# A nanobody against a Kocuria DUF3263 protein

The target is the DUF3263 domain-containing protein from Kocuria: MPEEAVPGQDVPGQDVPGQDVPGEEPPAGGLDETDRRILAIENMQWKYQGAKEMEIRRRLGLSPTRYYQRLNVLIDTRAALEHDPMLVDRLRRQRGDLT

The starting nanobody, numbered sequentially along its chain, is: QVQLVESGGGLVQAGGSLRLSCAVSGRIFSNDFLGWFRQAPGKEREFVATIVWNVDLDLYADSVKGRFTISRDTAKNMVFLQMNSLKIEDTALYYCAVASPPHGVNPGDPSDYDYWGQGTQVTVSS

This is the structural model for those sequences.
């Protein structure tokens, strides 16, 4: 079953009416749930690219094109680097950011 | 080091339900995979389900999809496996396992998991 998170991270206190930010408040670490899921998927070893793309579409609702576009932006963020530095280093190297 | 203790196994009739628990001690990193595996007598250890410790991303073996649910409580360092609609072929010794660090892990491959519990027996009768 998907985790039907009503944004349980709604602005605490809701001090300012009309300042609803649906699902935009980052949880821990400054990454949203989708970005954390992307990094988790990239940690996995996939036997076939087709299987990976099927899980990406099934679990995230993203096309492979949109997934990799988002991943490319994500691995340049400080939040991703702080979340999983070894993975981000690996992904930057694979993209061609040679060290 | 990581130590894992499973509990909640037992005897249950086919069609019944059972919930397994896994108490985790030691350091768990946010991206670690925590999984359930099972082994029936004379068979290889097989994947059941896995979840990423700090994100709600779960994966299941085809044989248990729709019947089993993995979950975790990071505040209590617990992982759970809710097993519904149990079948005789679900009879096995169930293991909790951790893959840490998580890089390059095939979640369905027991050889990629570094820490294992002793297992809890689930027996499904007709």
């Amino acid at each position: 079953m998907p985790e039907e998170a009503v944004p349980g991270q709604d602005v605490p206190g809701q001090d300012v009416p009309g300042q609803d930010v649906p699902g935009e408040e980052p949880p821990a670490g400054g990454l949203d749930e989708t970005d954390r899921r992307i990094l988790a998927i990239e940690n996995m070893q996939w036997k076939y690219q087709g299987a990976k793309e099927m899980e990406i579409r099934r679990r995230l609702g993203l096309s492979p094109t949109r997934y990799y576009q988002r991943l490319n932006v994500l691995i340049d963020t400080r939040a991703a680097l702080e979340h999983d530095p070894m993975l981000v280093d690996r992904l930057r190297r694979q993209r061609g950011d040679l060290t | 080091q990581v130590q894992l203790v499973e509990s909640g196994g037992g005897l249950v009739q086919a069609g019944g339900s059972l919930r397994l628990s896994c108490a985790v001690s030691g350091r768990i990193f946010s991206n670690d995979f925590l999984g359930w595996f099972r082994q029936a007598p004379g068979k290889e250890r097989e994947f059941v389900a896995t979840i990423v410790w700090n994100v709600d991303l779960d994966l299941y073996a085809d044989s248990v999809k729709g019947r089993f649910t993995i979950s975790r409580d990071t505040a209590k360092n617990m992982v759970f496996l809710q097993m519904n609609s149990l079948k005789i072929e679900d009879t096995a010794l169930y293991y909790c396992a951790v893959a840490s660090p998580p890089h390059g892990v095939n979640p369905g491959d027991p050889s990629d998991y570094d820490y294992w519990g002793q297992g809890t027996q689930v027996t499904v009768s007709s």

The complexes described here are computer models, so every binding outcome is a prediction, not a measurement.

## Contacts along the target's helices

The first step, N31→R/P107→M, is predicted to bind worse than the starting design. In CDR1, N31 hydrogen-bonds to the target's H83 and D84, while P107 in CDR3 rests on the target's M44. Both replacements are longer and more flexible, which may disturb these close fits. The variant has no reliable pose, however, and neither mutation can be singled out.

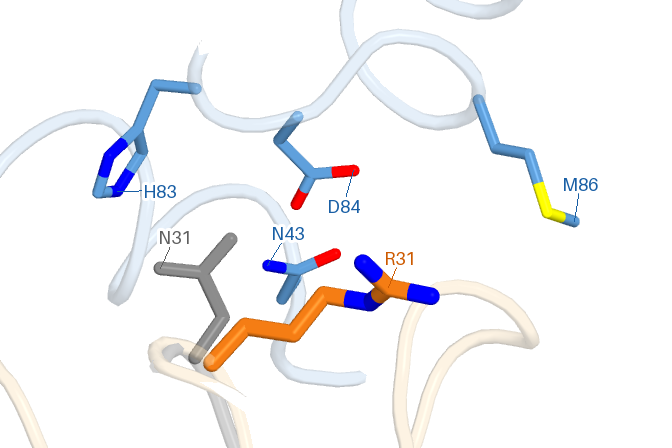
N31→R laid onto the earlier pose near target N43, H83, D84 and M86, with the old side chain gray, the new one orange and target residues blue, as in all close-ups. Each close-up shows one of several predicted models, with close polar atoms joined by dashes; the text follows the consensus of the predictions, so the two can differ.

V55→D, in CDR2, is predicted to diminish binding. The valine lies against the target's E33, R36 and R37. Aspartate might pair with the arginines, but it also gives up nonpolar surface and puts a negative charge near E33. Those costs may dominate, though the model finds no dependable placement.

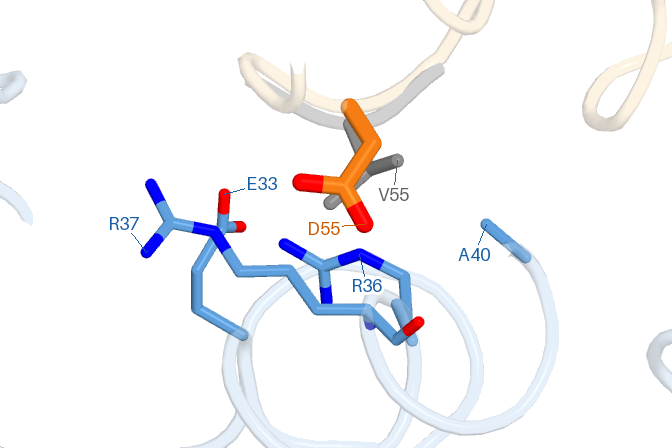
V55→D laid onto the earlier pose, with target E33, R36, R37 and A40.

With L57→Q/V105→Q, predicted binding is reduced. L57 in CDR2 packs against the target's M44 and R59, and V105 in CDR3 forms backbone-to-backbone hydrogen bonds with the target's N43 and Q45. Glutamine could keep those bonds, but is a poorer partner for methionine. The pose becomes uncertain, so lost hydrophobic packing is only a possible cause.

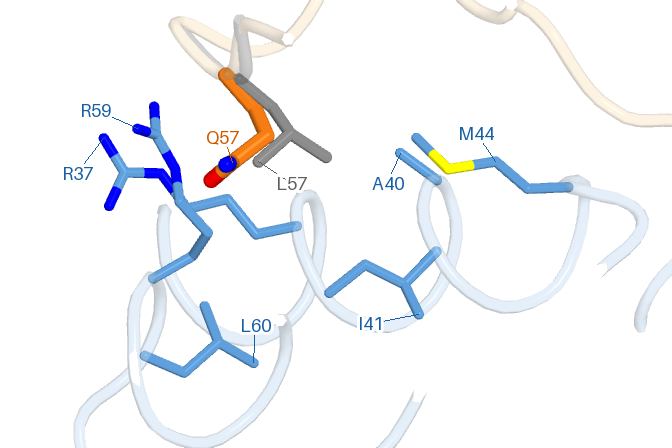
L57→Q laid onto the earlier pose, among target R37, A40, I41, M44, R59 and L60.

Next, D56→N ranks worse. This CDR2 aspartate hydrogen-bonds through its backbone to the target's E33 and R37, with its negative charge close to that of E33. Removing the charge ought to relieve repulsion, yet no convincing complex results. The contacts do not explain this; aspartate may help shape the loop.

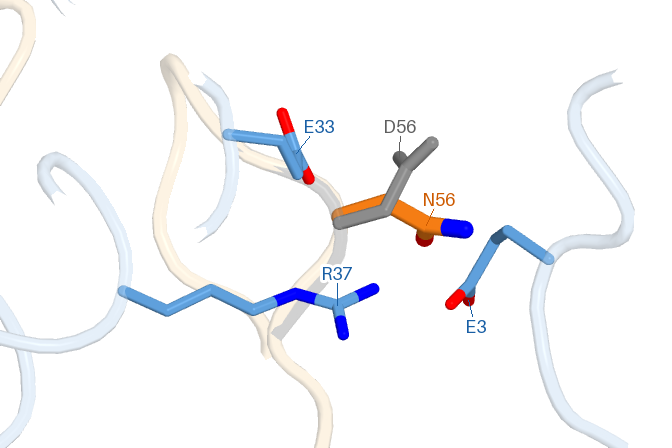
D56→N laid onto the earlier pose, near target E3, E33 and R37.

## CDR3 and the surface around the target's M44

S100→N/P110→A leaves predicted binding about the same. Neither CDR3 position touches the target consistently, before or after. The pose nevertheless shifts: N31 stops packing on the target's H83, and the backbone bonds from D56 to target E33 and from G104 to target N43 disappear. The mutations are not kept.

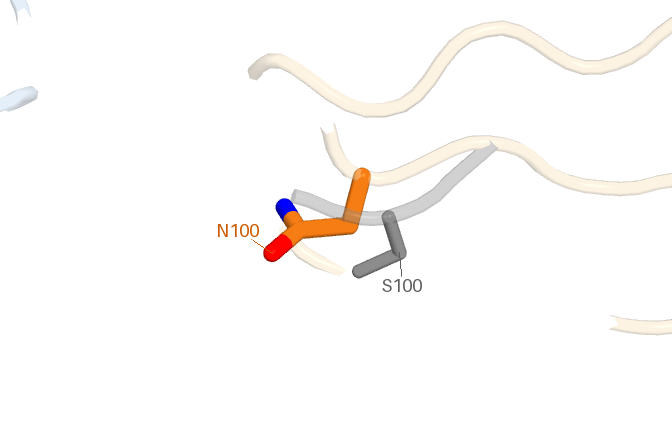
S100→N with the old binder laid onto the new pose, and no target residue near enough to draw.

V52→F/L57→F comes out behind in the prediction. Within CDR2, V52 sits on the target's small A40, and L57 on its M44 and R59. Two aromatic rings add considerable bulk, and the one facing A40 may lack room. Without a trustworthy pose or separate tests, that remains a guess.

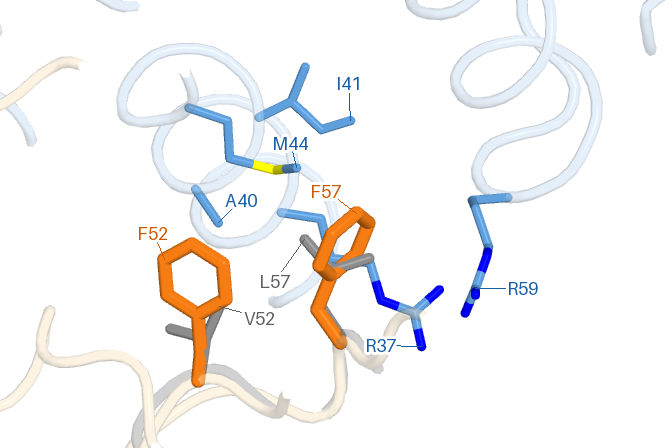
V52→F/L57→F beside target R37, A40, I41, M44 and R59.

The pair D56→E/D58→P is predicted to bind worse. D56 makes its backbone bonds to the target's E33 and R37, while D58 holds the target's R59 with a backbone hydrogen bond and a salt bridge. Glutamate lengthens an acid already close to E33, and proline lacks both a charge and a backbone NH. Either could unsettle CDR2, and the modeled placement is unreliable.

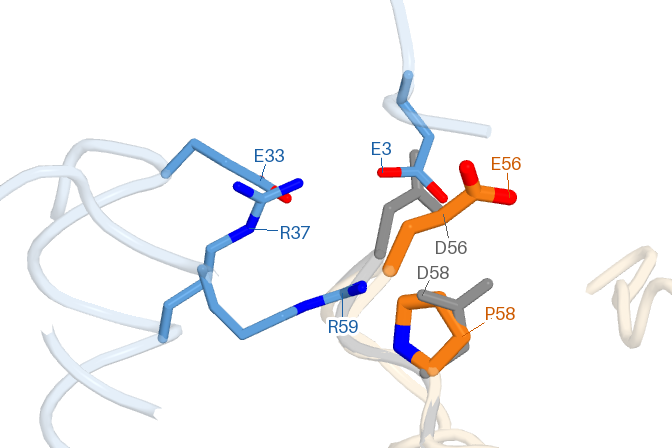
D56→E/D58→P laid onto the earlier pose, with target E3, E33, R37 and R59.

For D112→L, predicted binding is reduced. This CDR3 aspartate only grazes the target's Q45, so its contacts do not explain the result or the uncertain pose. Leucine may simply be ill suited to this polar edge.

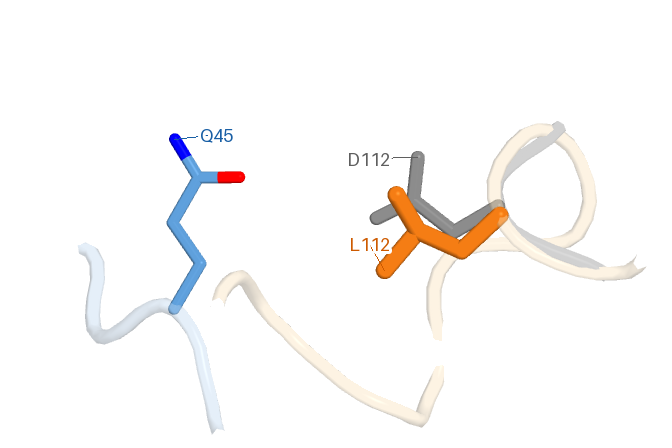
D112→L laid onto the earlier pose, near target Q45.

L57→I also ranks worse, and yields no credible pose. Isoleucine matches leucine in size and hydrophobicity but branches closer to the backbone. Packing against the target's M44 and R59 therefore seems to depend on side-chain shape as well as nonpolar character.

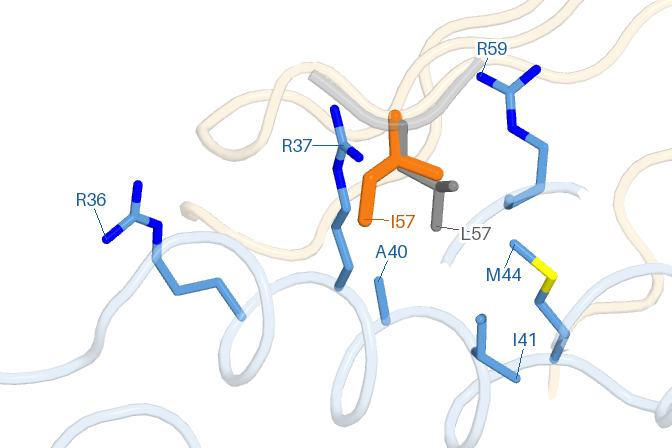
L57→I laid onto the earlier pose, among target R36, R37, A40, I41, M44 and R59.

F33→Y is predicted to diminish binding. The CDR1 phenylalanine lies against the target's N43 and M44, and tyrosine adds only a hydroxyl. That group may lack space or a hydrogen-bonding partner, although the complex is too uncertain to tell.

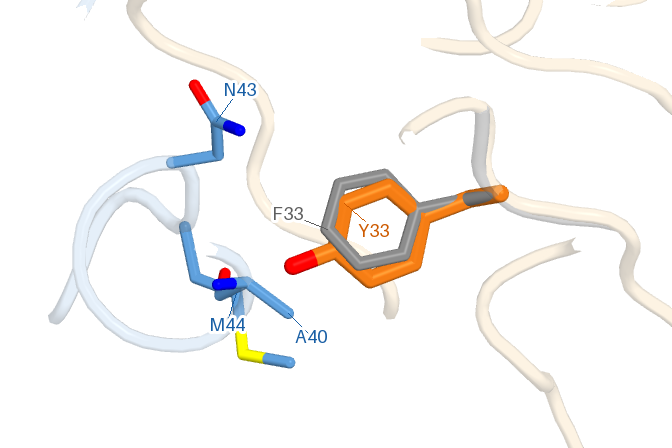
F33→Y laid onto the earlier pose, with target A40, N43 and M44.

With D58→S/D112→T, predicted binding is essentially unchanged. S58 keeps the backbone bond to the target's R59 but loses the salt bridge, and T112 no longer brushes the target's Q45. In the shifted pose, P101 and P102 gain packing on the target's N43 and M86, while N31 leaves target H83 and D56 loses its bond to target E33. The salt bridge thus appears dispensable. The starting design remains the best design so far.

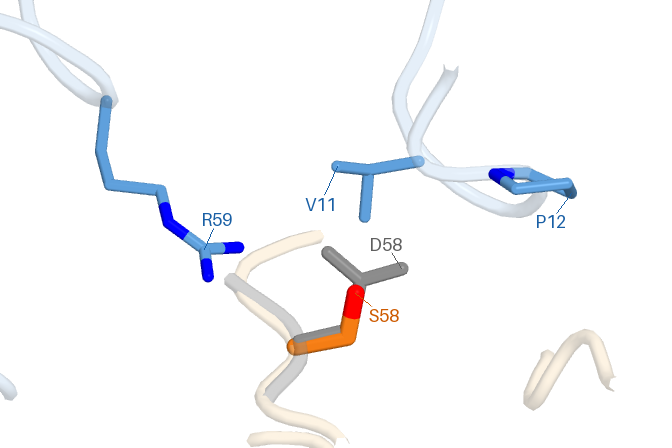
D58→S with the old binder laid onto the new pose, near target V11, P12 and R59.

## Loop positions facing the target's H83, Q45 and R59

S30→N/G104→K is predicted to bind better. In CDR1, S30 hardly reaches the target's H83, whereas N30 packs against it, and N31 gives up its own packing there. In CDR3, G104 offers a backbone bond to the target's N43; K104 instead lays its long side chain against the target's N43, M44, Q45 and R90. The pose shifts, bringing P101 onto target N43 and P102 onto target M86.

The added packing plausibly outweighs the like charges of K104 and target R90, though the credit cannot be divided between the mutations. Both are carried forward.

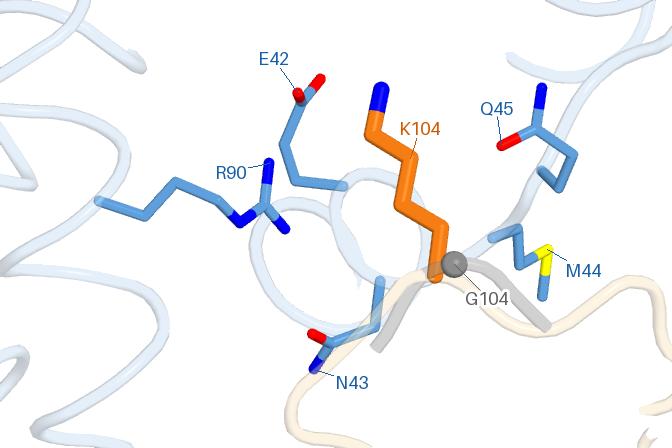
G104→K with the old binder laid onto the new pose, among target E42, N43, M44, Q45 and R90.

On this new background, L57→F/V105→I comes out ahead in the prediction. F57 keeps leucine's contacts with the target's M44 and R59 and also reaches its R37 and I41. A broad ring suits such a surface of nonpolar side chains and arginine stems. I105 preserves valine's backbone bonds to the target's N43 and Q45.

The new contacts point to F57, but it is not tested alone. Its earlier setback may reflect V52→F or the different background. This variant becomes the best design so far.

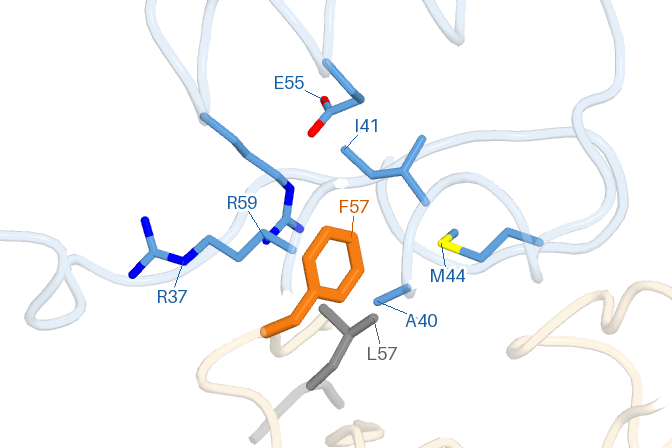
L57→F among target R37, A40, I41, M44, E55 and R59.

V55→I/D109→Q ranks far worse. I55 packs on the target's R36 and R37 just as valine does, and CDR3 position 109 has no lasting target contact in either form. As the pose moves, N30 leaves the target's H83 and D56 leaves its E33, while D58 gains a salt bridge to its R59. Extra bulk at 55 or an altered CDR3 could be responsible, but the contacts do not readily explain so large a drop.

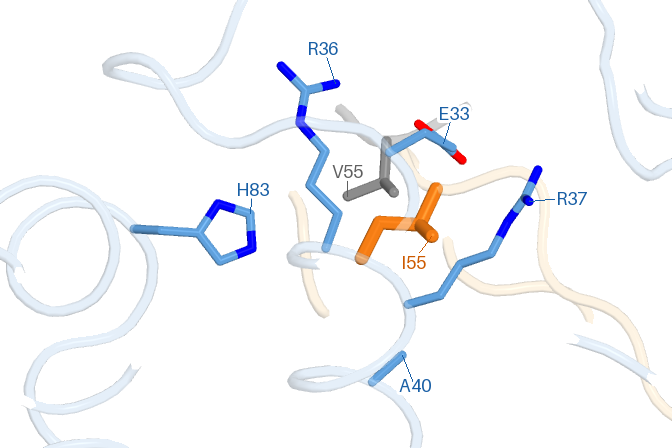
V55→I with target E33, R36, R37, A40 and H83.

N31→P/L59→F is predicted to diminish binding. In the best design so far, N31 hydrogen-bonds to and packs on the target's D84; proline cannot donate a hydrogen bond and only skims D84 and N43. In CDR2, L59 touches the target's A5, whereas F59 packs on its M44 and R59. The pose shifts, and D56 loses its backbone bond and packing with target E33. The lost bonds may outweigh the ring's new contacts.

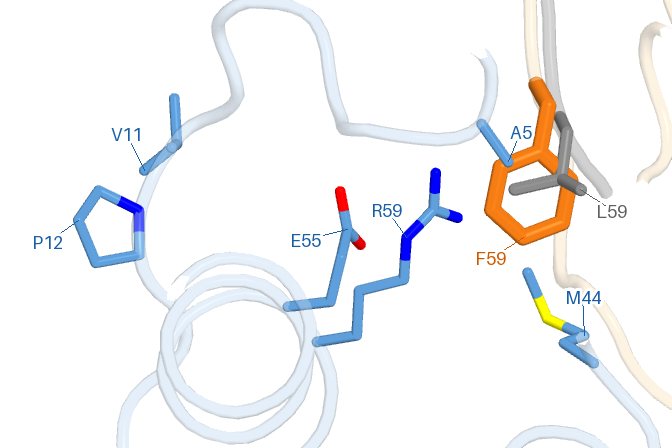
L59→F with target A5, V11, P12, M44, E55 and R59.

## The rim around the target's H83, D84 and M86

With P102→Y, predicted binding is improved. Both residues pack on the target's M86 from CDR3, and the pose shifts. Aromatic rings pair well with methionine, so tyrosine may cover it better, or removing proline may let the loop settle. This single mutation is carried forward.

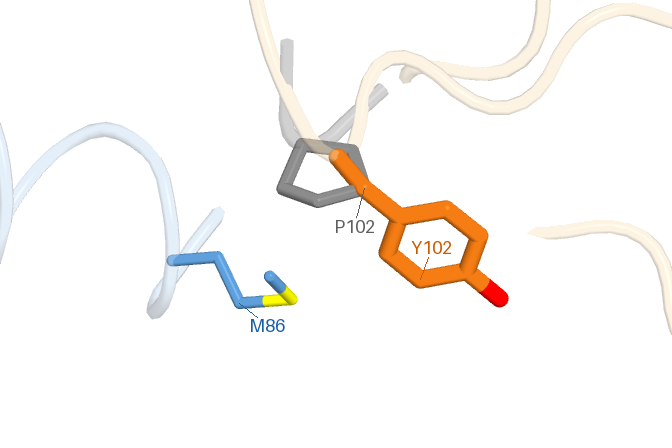
P102→Y beside target M86.

N31→H ranks about the same. Histidine keeps the packing on the target's D84 but trades the hydrogen bond to D84 for one to the backbone of target H83. N30 loses its own bond to that backbone as the pose adjusts. The exchange appears roughly even, and N31 stays.

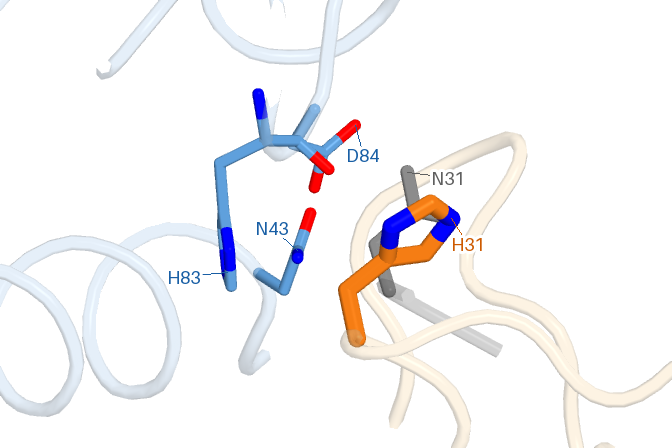
N31→H near target N43, H83 and D84.

F29→A/N31→H is predicted to bind far worse. Position 29 in CDR1 makes no persistent target contact with either side chain. In the shifted pose, H31 packs on the target's D84 without asparagine's hydrogen bond. Since N31→H alone changes little, the drop points to F29→A, at least in this combination. The phenylalanine probably supports CDR1 from within the nanobody.

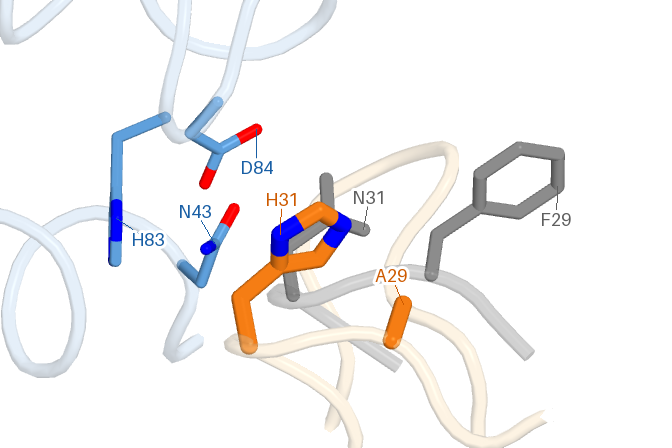
F29→A/N31→H with target N43, H83 and D84.

## The whole interface

The best design overall carries S30→N/L57→F/P102→Y/G104→K/V105→I. It is predicted to bind far better than the starting design, and its interface is modeled with confidence.

Its sequence is: QVQLVESGGGLVQAGGSLRLSCAVSGRIFNNDFLGWFRQAPGKEREFVATIVWNVDFDLYADSVKGRFTISRDTAKNMVFLQMNSLKIEDTALYYCAVASPYHKINPGDPSDYDYWGQGTQVTVSS

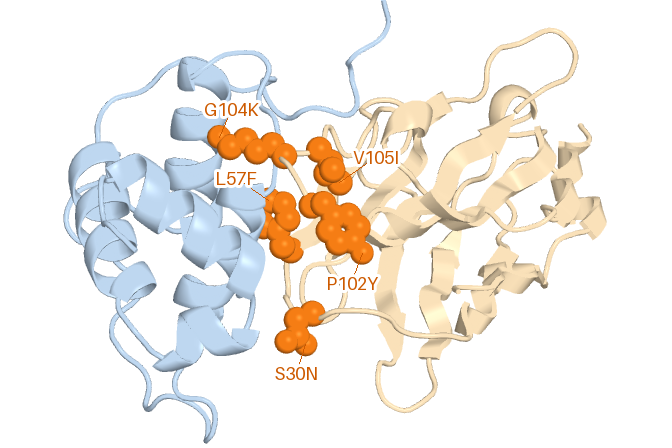
The final complex, with the target pale blue, the binder pale orange and the side chains that differ from the start as orange spheres.

The predictions favor a binder that surrounds the target's M44 with nonpolar surface, supplied here by F33, F57, L59, P107 and the stem of K104. An aromatic ring at binder position 57 extends this packing to the target's A40 and I41, and another at 102 suits its M86. Compact valines at 52 and 55 fit against the target's A40, R36 and R37.

Backbone hydrogen bonds frame that patch: from D56 to the target's E33 and R37, from D58 to its R59, and from I105 to its N43 and Q45. The modeled complex needs no salt bridge at 58, and it tolerates like charges between D56 and target E33 and between K104 and target K52. At the target's H83 and D84, the predictions favor hydrogen-bonding side chains, with asparagine at binder position 30 and asparagine or histidine at 31.

The single mutations to avoid, according to the predictions, are F33→Y, V55→D, D56→N, L57→I and D112→L. Paired mutations give less certain warnings against extra bulk at 52 or 55 and proline at 31 or 58. The predictions also favor keeping F29, which seems to matter even without a steady contact with the target.